User: The target is a YCII-related domain-containing protein from Actinomycetes.

Target sequence: MFAVELAFAPAPERLAARPAHRETLARLHADGHLAAAGPWADDTGALLLFTVDRARLDEILHEDPYYYRTPGVAVRSVREWTPVVGPAPISPAPPPGAGVPSPPTPR

Starting nanobody, numbered sequentially: QVQLQESGGGLVQAGGSLRLSCAASGNISSDTLLGWYRQAPGKEREFVAGILGGVIFYADSVKGRFTISRDNAKNTVYLQMNSLKPEDTAVYYCAALPRSEPADYWGQGTQVTVSS

This is the structural model for those sequences.
Amino acid sequence: MFAVELAFAPAPERLAARPAHRETLARLHADGHLAAAGPWADDTGALLLFTVDRARLDEILHEDPYYYRTPGVAVRSVREWTPVVGPAPISPAPPPGAGVPSPPTPR
Amino acid sequence: QVQLQESGGGLVQAGGSLRLSCAASGNISSDTLLGWYRQAPGKEREFVAGILGGVIFYADSVKGRFTISRDNAKNTVYLQMNSLKPEDTAVYYCAALPRSEPADYWGQGTQVTVSS
Repeated sequence: MFAVELAFAPAPERLAARPAHRETLARLHADGHLAAAGPWADDTGALLLFTVDRARLDEILHEDPYYYRTPGVAVRSVREWTPVVGPAPISPAPPPGAGVPSPPTPR
Repeated sequence: QVQLQESGGGLVQAGGSLRLSCAASGNISSDTLLGWYRQAPGKEREFVAGILGGVIFYADSVKGRFTISRDNAKNTVYLQMNSLKPEDTAVYYCAALPRSEPADYWGQGTQVTVSS
């Protein structure tokens, strides 16, 4: 697993970009590539736990504009992590129903 | 909890104008982004304009053509869209994005169609 830590600065562009970023995270989670993601309680940053290898992680971090191209977001660290204990396994979400677009709704 | 209702969409010729309205119910904190997103067929939803803590900002594609404003007494946000282009054709969504809450709030969307 890789732990990615983000730091946030005050920038409206971060909030404006957040819905598209959360849609990408939901897809990665459904595909089994992301175990968990969320901001710190004080909103000064976030933690993301990826289940992919380093090459795939680097692609993900560059494809989503949130990490390197969004004012107010900085990647603080990328560290390989081996959990001794972890959260309960997250079941993949069923594929979305065909032909019925839904608004983005993070849970 | 916030509920959002858009109005003012429709069909307009290129170069025309439309004004969108979004009525919000519930309390909107000063650290909540209140604004507009749009989604064209086959494209991702994109940011259009927003207000956060009295600061207004726009996507580059609409700067100088669109104006966002807010009536705090009516808890309503407006999008004045001038010099409309066919590329502006989309479903426009009103959004409330709280900084410190996990949920974002969305309206049902209003269709804007710009004919050439």

Advisor: All structures and changes in binding here are predictions, not measurements.

User: The binder's Arg99, in CDR3, sits near the similarly charged Arg14 of the target. What does Arg99Ala do?

Advisor: The mutant scores below the starting design, so arginine stays. It has no reliable pose, so contacts cannot explain why removing an apparent repulsion fails to help.

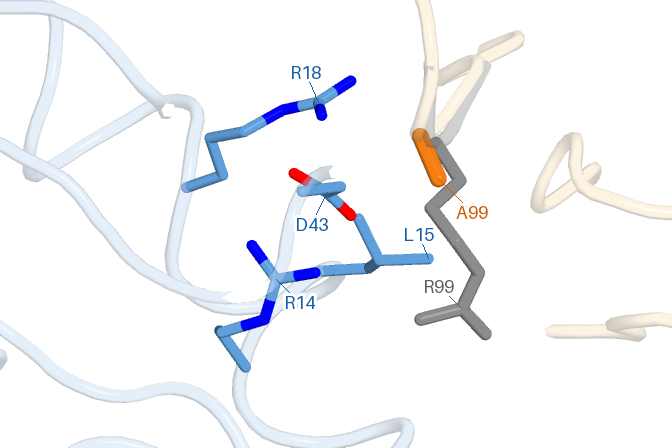
Arg99Ala near target Arg14, Leu15, Arg18 and Asp43, with the old side chain gray, the new one orange and target residues blue. The close-ups each come from a single predicted structure, whose polar contacts are dashed; the text counts only contacts that most of the models share.

User: What about Leu33Phe with Leu97Phe? Leu33 in CDR1 rests against target Leu15 and Ala16, and Leu97 in CDR3 against target Pro19.

Advisor: This is expected to be a weaker binder, so the starting design stays. The mutant's placement is uncertain. One or both rings may be too bulky for these helical surfaces.

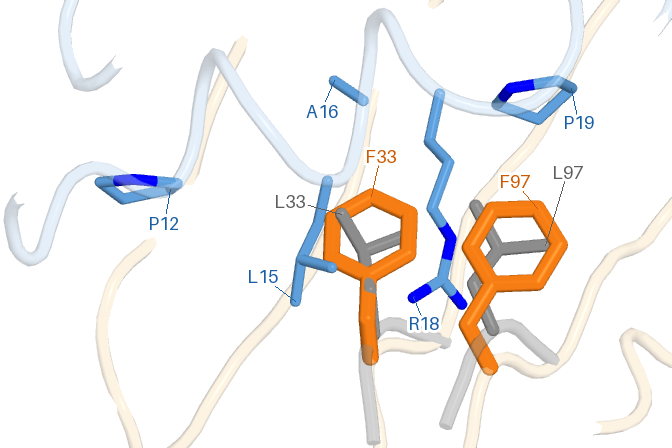
Leu33Phe and Leu97Phe overlaid on the earlier pose, near target Leu15, Ala16 and Pro19.

User: In CDR3, Ser100 has no consistent contact, and Pro102 makes a backbone hydrogen bond to target Arg22. How does Ser100Arg with Pro102Leu fare?

Advisor: The pair scores above the start and becomes the best design so far. Leu102 keeps the bond, and Arg100 grazes target Asp42. Charge attraction or a more flexible loop might help, but neither mutation can be credited alone.

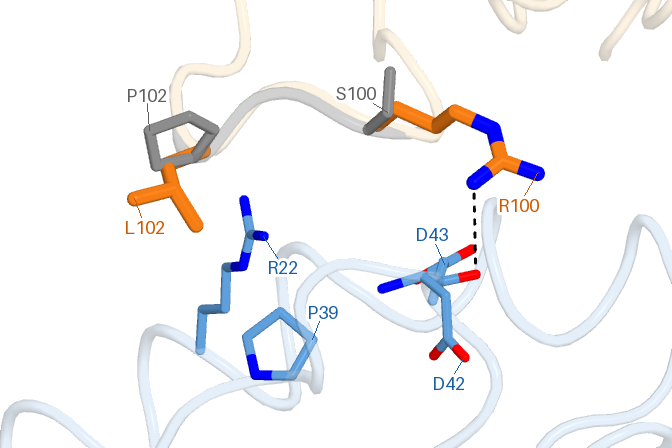
Ser100Arg and Pro102Leu with target Arg22, Pro39, Asp42 and Asp43.

User: The binder's Leu97 now touches target Leu15 and Pro19. What happens with Leu97Asp?

Advisor: A much weaker binder is expected, with no dependable pose, so leucine stays. Burying a charge against those nonpolar residues is probably costly.

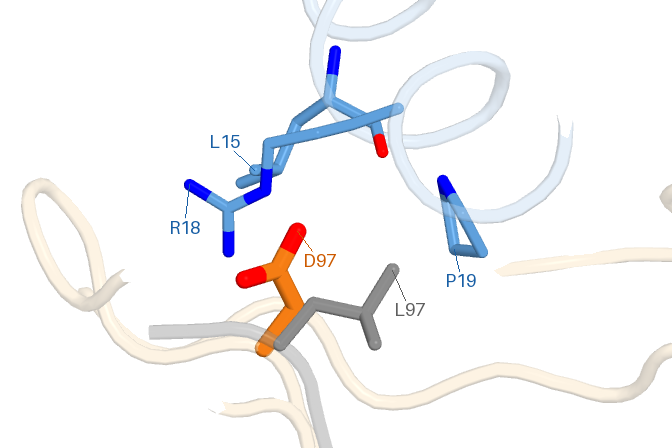
Leu97Asp overlaid on the earlier pose, near target Leu15, Arg18 and Pro19.

User: Phe57 in CDR2 lies against target Pro12 and Ala16. What about Phe57Ile?

Advisor: It scores far above the best design so far and is carried forward. Ile57 contacts target Pro12 and Glu13. The binder's Leu33 and Val55 also reach Pro12, while its Leu52 loses contact with target Leu15. The smaller side chain may let its neighbours close around the proline.

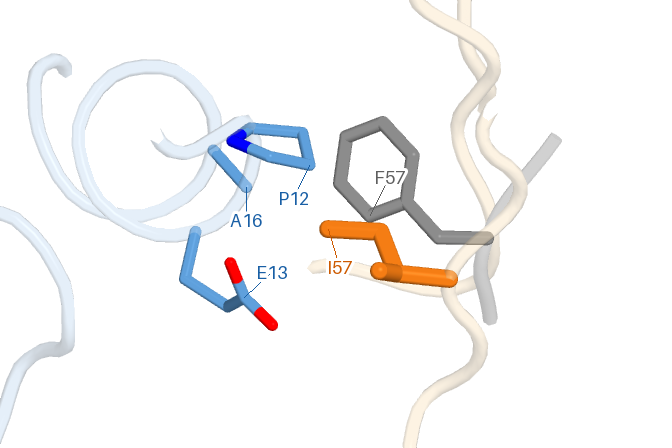
Phe57Ile with target Pro12, Glu13 and Ala16.

User: The binder's Arg99, still near target Arg14, now touches target Leu15, forms a salt bridge with Asp43 and makes a backbone hydrogen bond to Arg18. What does Arg99Ala do here?

Advisor: It scores about level with the best design so far, and arginine stays. Ala99 keeps only the Leu15 contact, while binder Leu102 gains one with target Pro39. Lost attraction and relieved repulsion may cancel. The differing result in the starting design suggests that context matters.

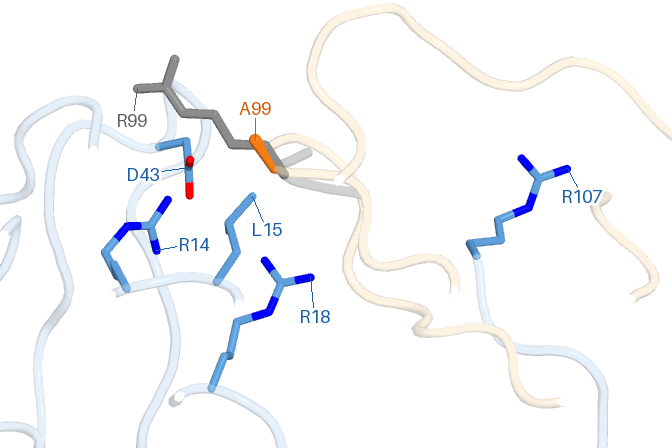
Arg99Ala with target Arg14, Leu15, Arg18 and Asp43.

User: Suppose Arg99Leu replaces that same arginine, together with Leu102Trp, where the binder's backbone bonds to target Arg22?

Advisor: The mutant scores below the best design so far, and neither mutation is kept. Both backbone bonds survive, and Leu99 touches target Leu15 and Asp43 without the salt bridge. Since alanine loses that bridge at no apparent cost, leucine's shape or tryptophan's bulk seems a likelier cause.

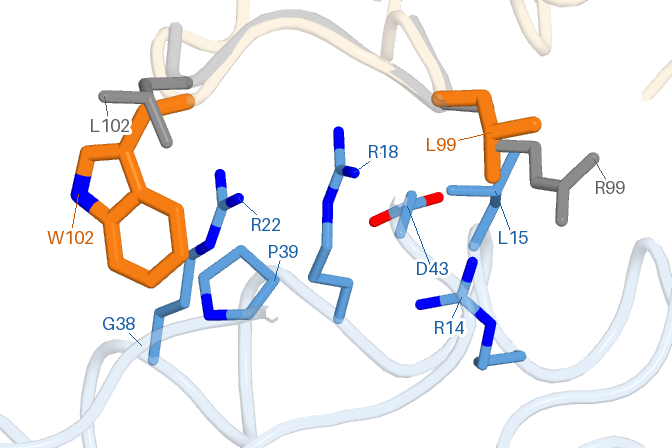
Arg99Leu and Leu102Trp with target Leu15, Arg18, Arg22 and Asp43.

User: The binder's Ile57 contacts target Pro12 and Glu13, and its Leu97 contacts target Pro19. How about Ile57Tyr with Leu97Lys?

Advisor: This pair is expected to bind far more weakly and is dropped. No convincing pose emerges. Restoring a ring at 57 and placing a charge at 97 both echo earlier unfavourable side chains, though their effects cannot be separated here.

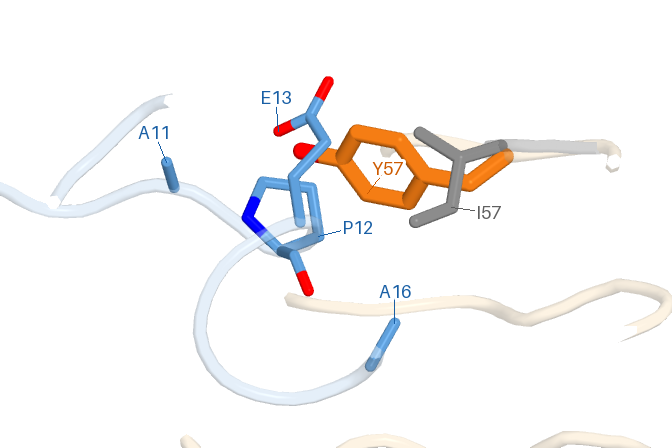
Ile57Tyr overlaid on the earlier pose, near target Pro12, Glu13 and Ala16.

User: What does Leu97Ile do at that same contact with target Pro19?

Advisor: It is expected to give a stronger binder and joins the best design so far. Ile97 touches target Leu15 as well as Pro19. Isoleucine is just as large and nonpolar but branches nearer the backbone, which may fit this patch more closely.

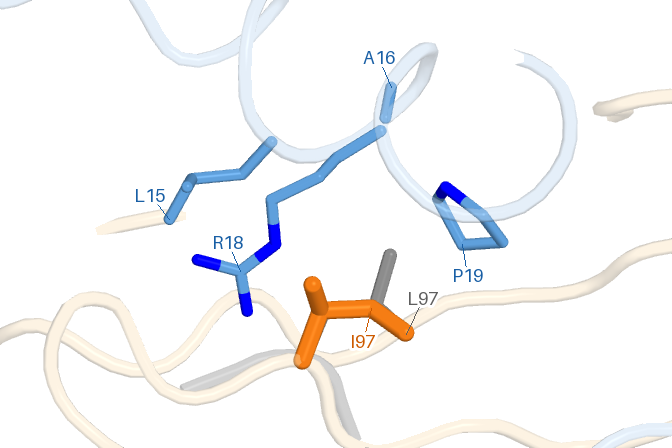
Leu97Ile with target Leu15, Ala16, Arg18 and Pro19.

User: The binder's Leu102 bonds to target Arg22 through its backbone. What about Leu102Asn?

Advisor: It scores below the best design so far, so leucine remains. The bond persists, but binder Leu33 loses contact with target Pro12, and framework Arg45 loses a salt bridge to target Glu23. The side chain may influence how the whole nanobody sits.

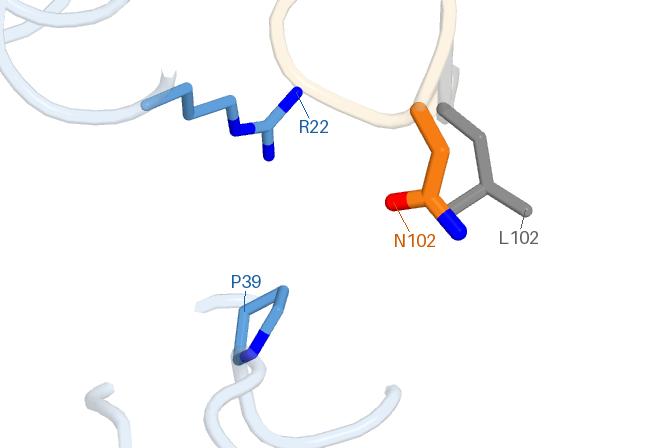
Leu102Asn with target Arg22 and Pro39.

User: Asp31 in CDR1 only brushes target Leu15. What happens with Asp31Glu?

Advisor: Predicted binding is essentially unchanged, and aspartate stays. Glu31 makes the same faint contact, so the extra length probably finds little to engage.

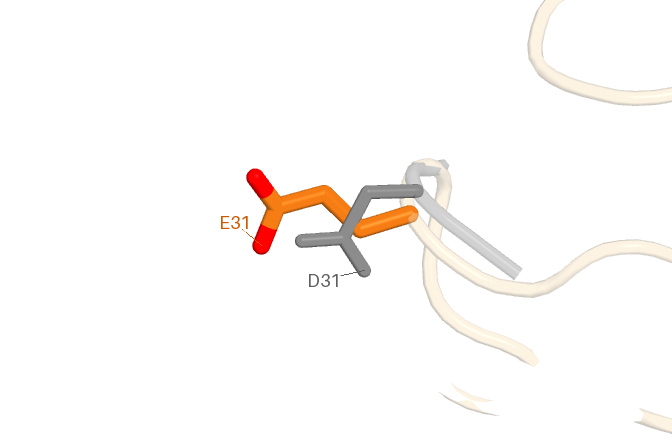
Asp31Glu, with no target residue close enough to draw.

User: In CDR3, Leu102 has its backbone bond to target Arg22, and Asp104 forms a salt bridge with target Arg18. What about Leu102Ile with Asp104Lys?

Advisor: A far weaker binder is expected, so both mutations are discarded. The pose is too uncertain to give contacts. Reversing the charge beside the target's arginines probably turns attraction into repulsion, although the isoleucine could contribute too.

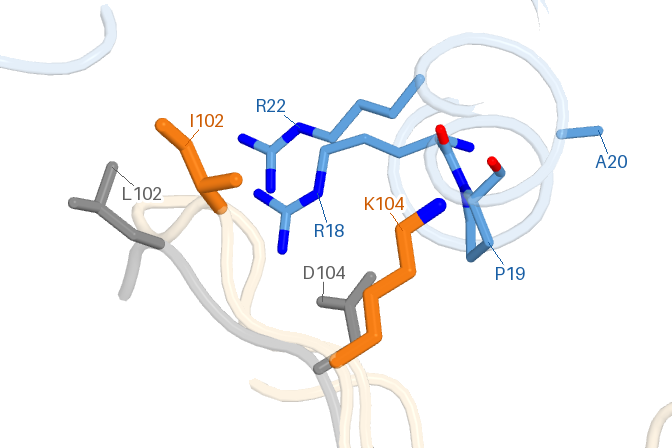
Leu102Ile and Asp104Lys overlaid on the earlier pose, near target Arg18, Pro19 and Arg22.

User: Val55 in CDR2 sits against target Pro12. How does Val55Pro do?

Advisor: The mutant scores far below the best design so far and is set aside. It cannot be placed reliably. Proline restricts the backbone and removes an amide hydrogen, which may distort this loop.

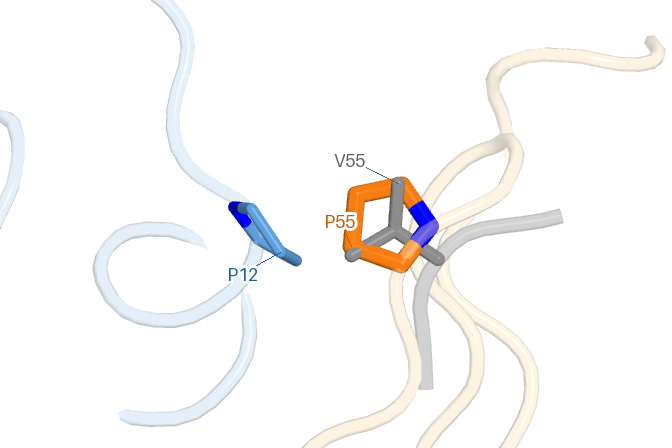
Val55Pro overlaid on the earlier pose, near target Pro12.

User: Leu52, also in CDR2, now touches both Pro12 and Leu15 of the target. What does Leu52Ile do?

Advisor: It is expected to be a weaker binder, so leucine stays. Ile52 reaches only Pro12, and binder Ile97 loses contact with target Pro19. Branching nearer the backbone may leave this side chain less able to span both of its partners.

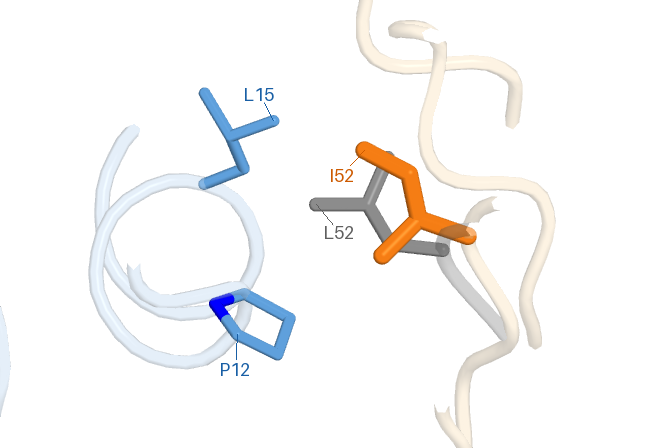
Leu52Ile with target Pro12 and Leu15.

User: The binder's Arg100 skims Ala41 and Asp42 in a target loop. How does Arg100His compare?

Advisor: The two designs score about the same, and arginine is retained. His100 lightly touches target Asp42 and Asp43. Such marginal contacts may not need a full positive charge.

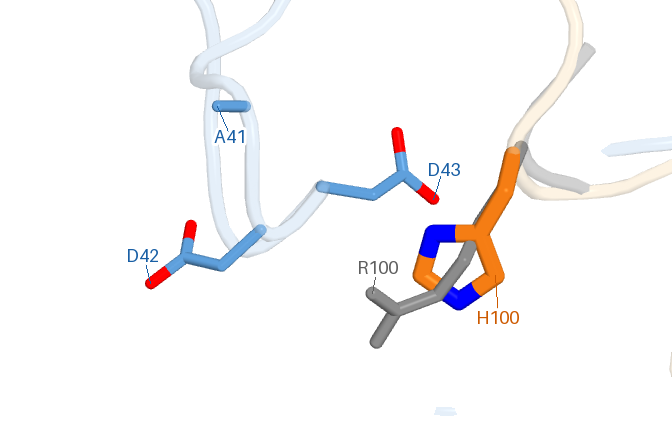
Arg100His with target Ala41, Asp42 and Asp43.

User: The binder's Ile97 lies against target Leu15 and Pro19. What happens with Ile97Thr?

Advisor: It scores far below the best design so far, so isoleucine remains. No trustworthy pose results. Threonine branches the same way but is smaller and polar, suggesting that this patch needs nonpolar bulk as well as shape.

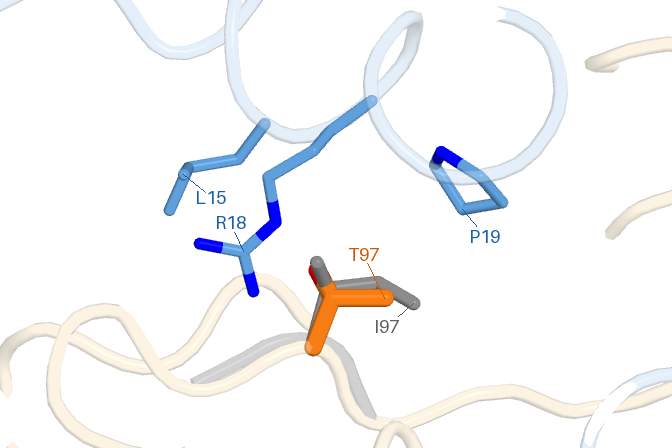
Ile97Thr overlaid on the earlier pose, near target Leu15, Arg18 and Pro19.

User: Which design is best overall?

Advisor: The one carrying Phe57Ile, Leu97Ile, Ser100Arg and Pro102Leu. It scores far above the start, and its interface is predicted with confidence.

Final sequence: QVQLQESGGGLVQAGGSLRLSCAASGNISSDTLLGWYRQAPGKEREFVAGILGGVIIYADSVKGRFTISRDNAKNTVYLQMNSLKPEDTAVYYCAAIPRRELADYWGQGTQVTVSS

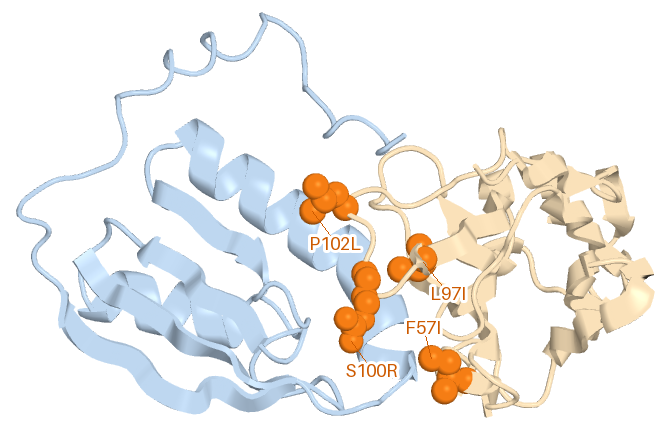
The final complex, with the target pale blue, the binder pale orange and the side chains changed from the start as orange spheres.

User: What does this target want from a binder?

Advisor: The predictions favour medium-sized aliphatic side chains against the target's helical patch of Pro12, Leu15, Ala16 and Pro19. The binder's Leu33, Leu52, Val55 and Ile57 gather around Pro12, while its Ile97 spans Leu15 and Pro19. Shape matters: isoleucine is preferred over leucine at 97, but the reverse holds at 52. Framework Tyr37, Phe47 and Trp106 also meet this patch, and framework Arg45 pairs with target Glu23, though none of these is tested by mutation.

Beside the patch, the favoured design keeps Asp104 paired with target Arg18, CDR3 backbone bonds to target Arg18 and Arg22, and leucine rather than asparagine at 102. Binder positions 31 and 100 appear more tolerant, as does 99 in some contexts.

The predictions argue against charged or polar residues at 97, proline at 55 and an aromatic ring at 57. Rings at 33, 97 or 102 and a positive charge at 104 also look risky, though that evidence comes only from paired mutations.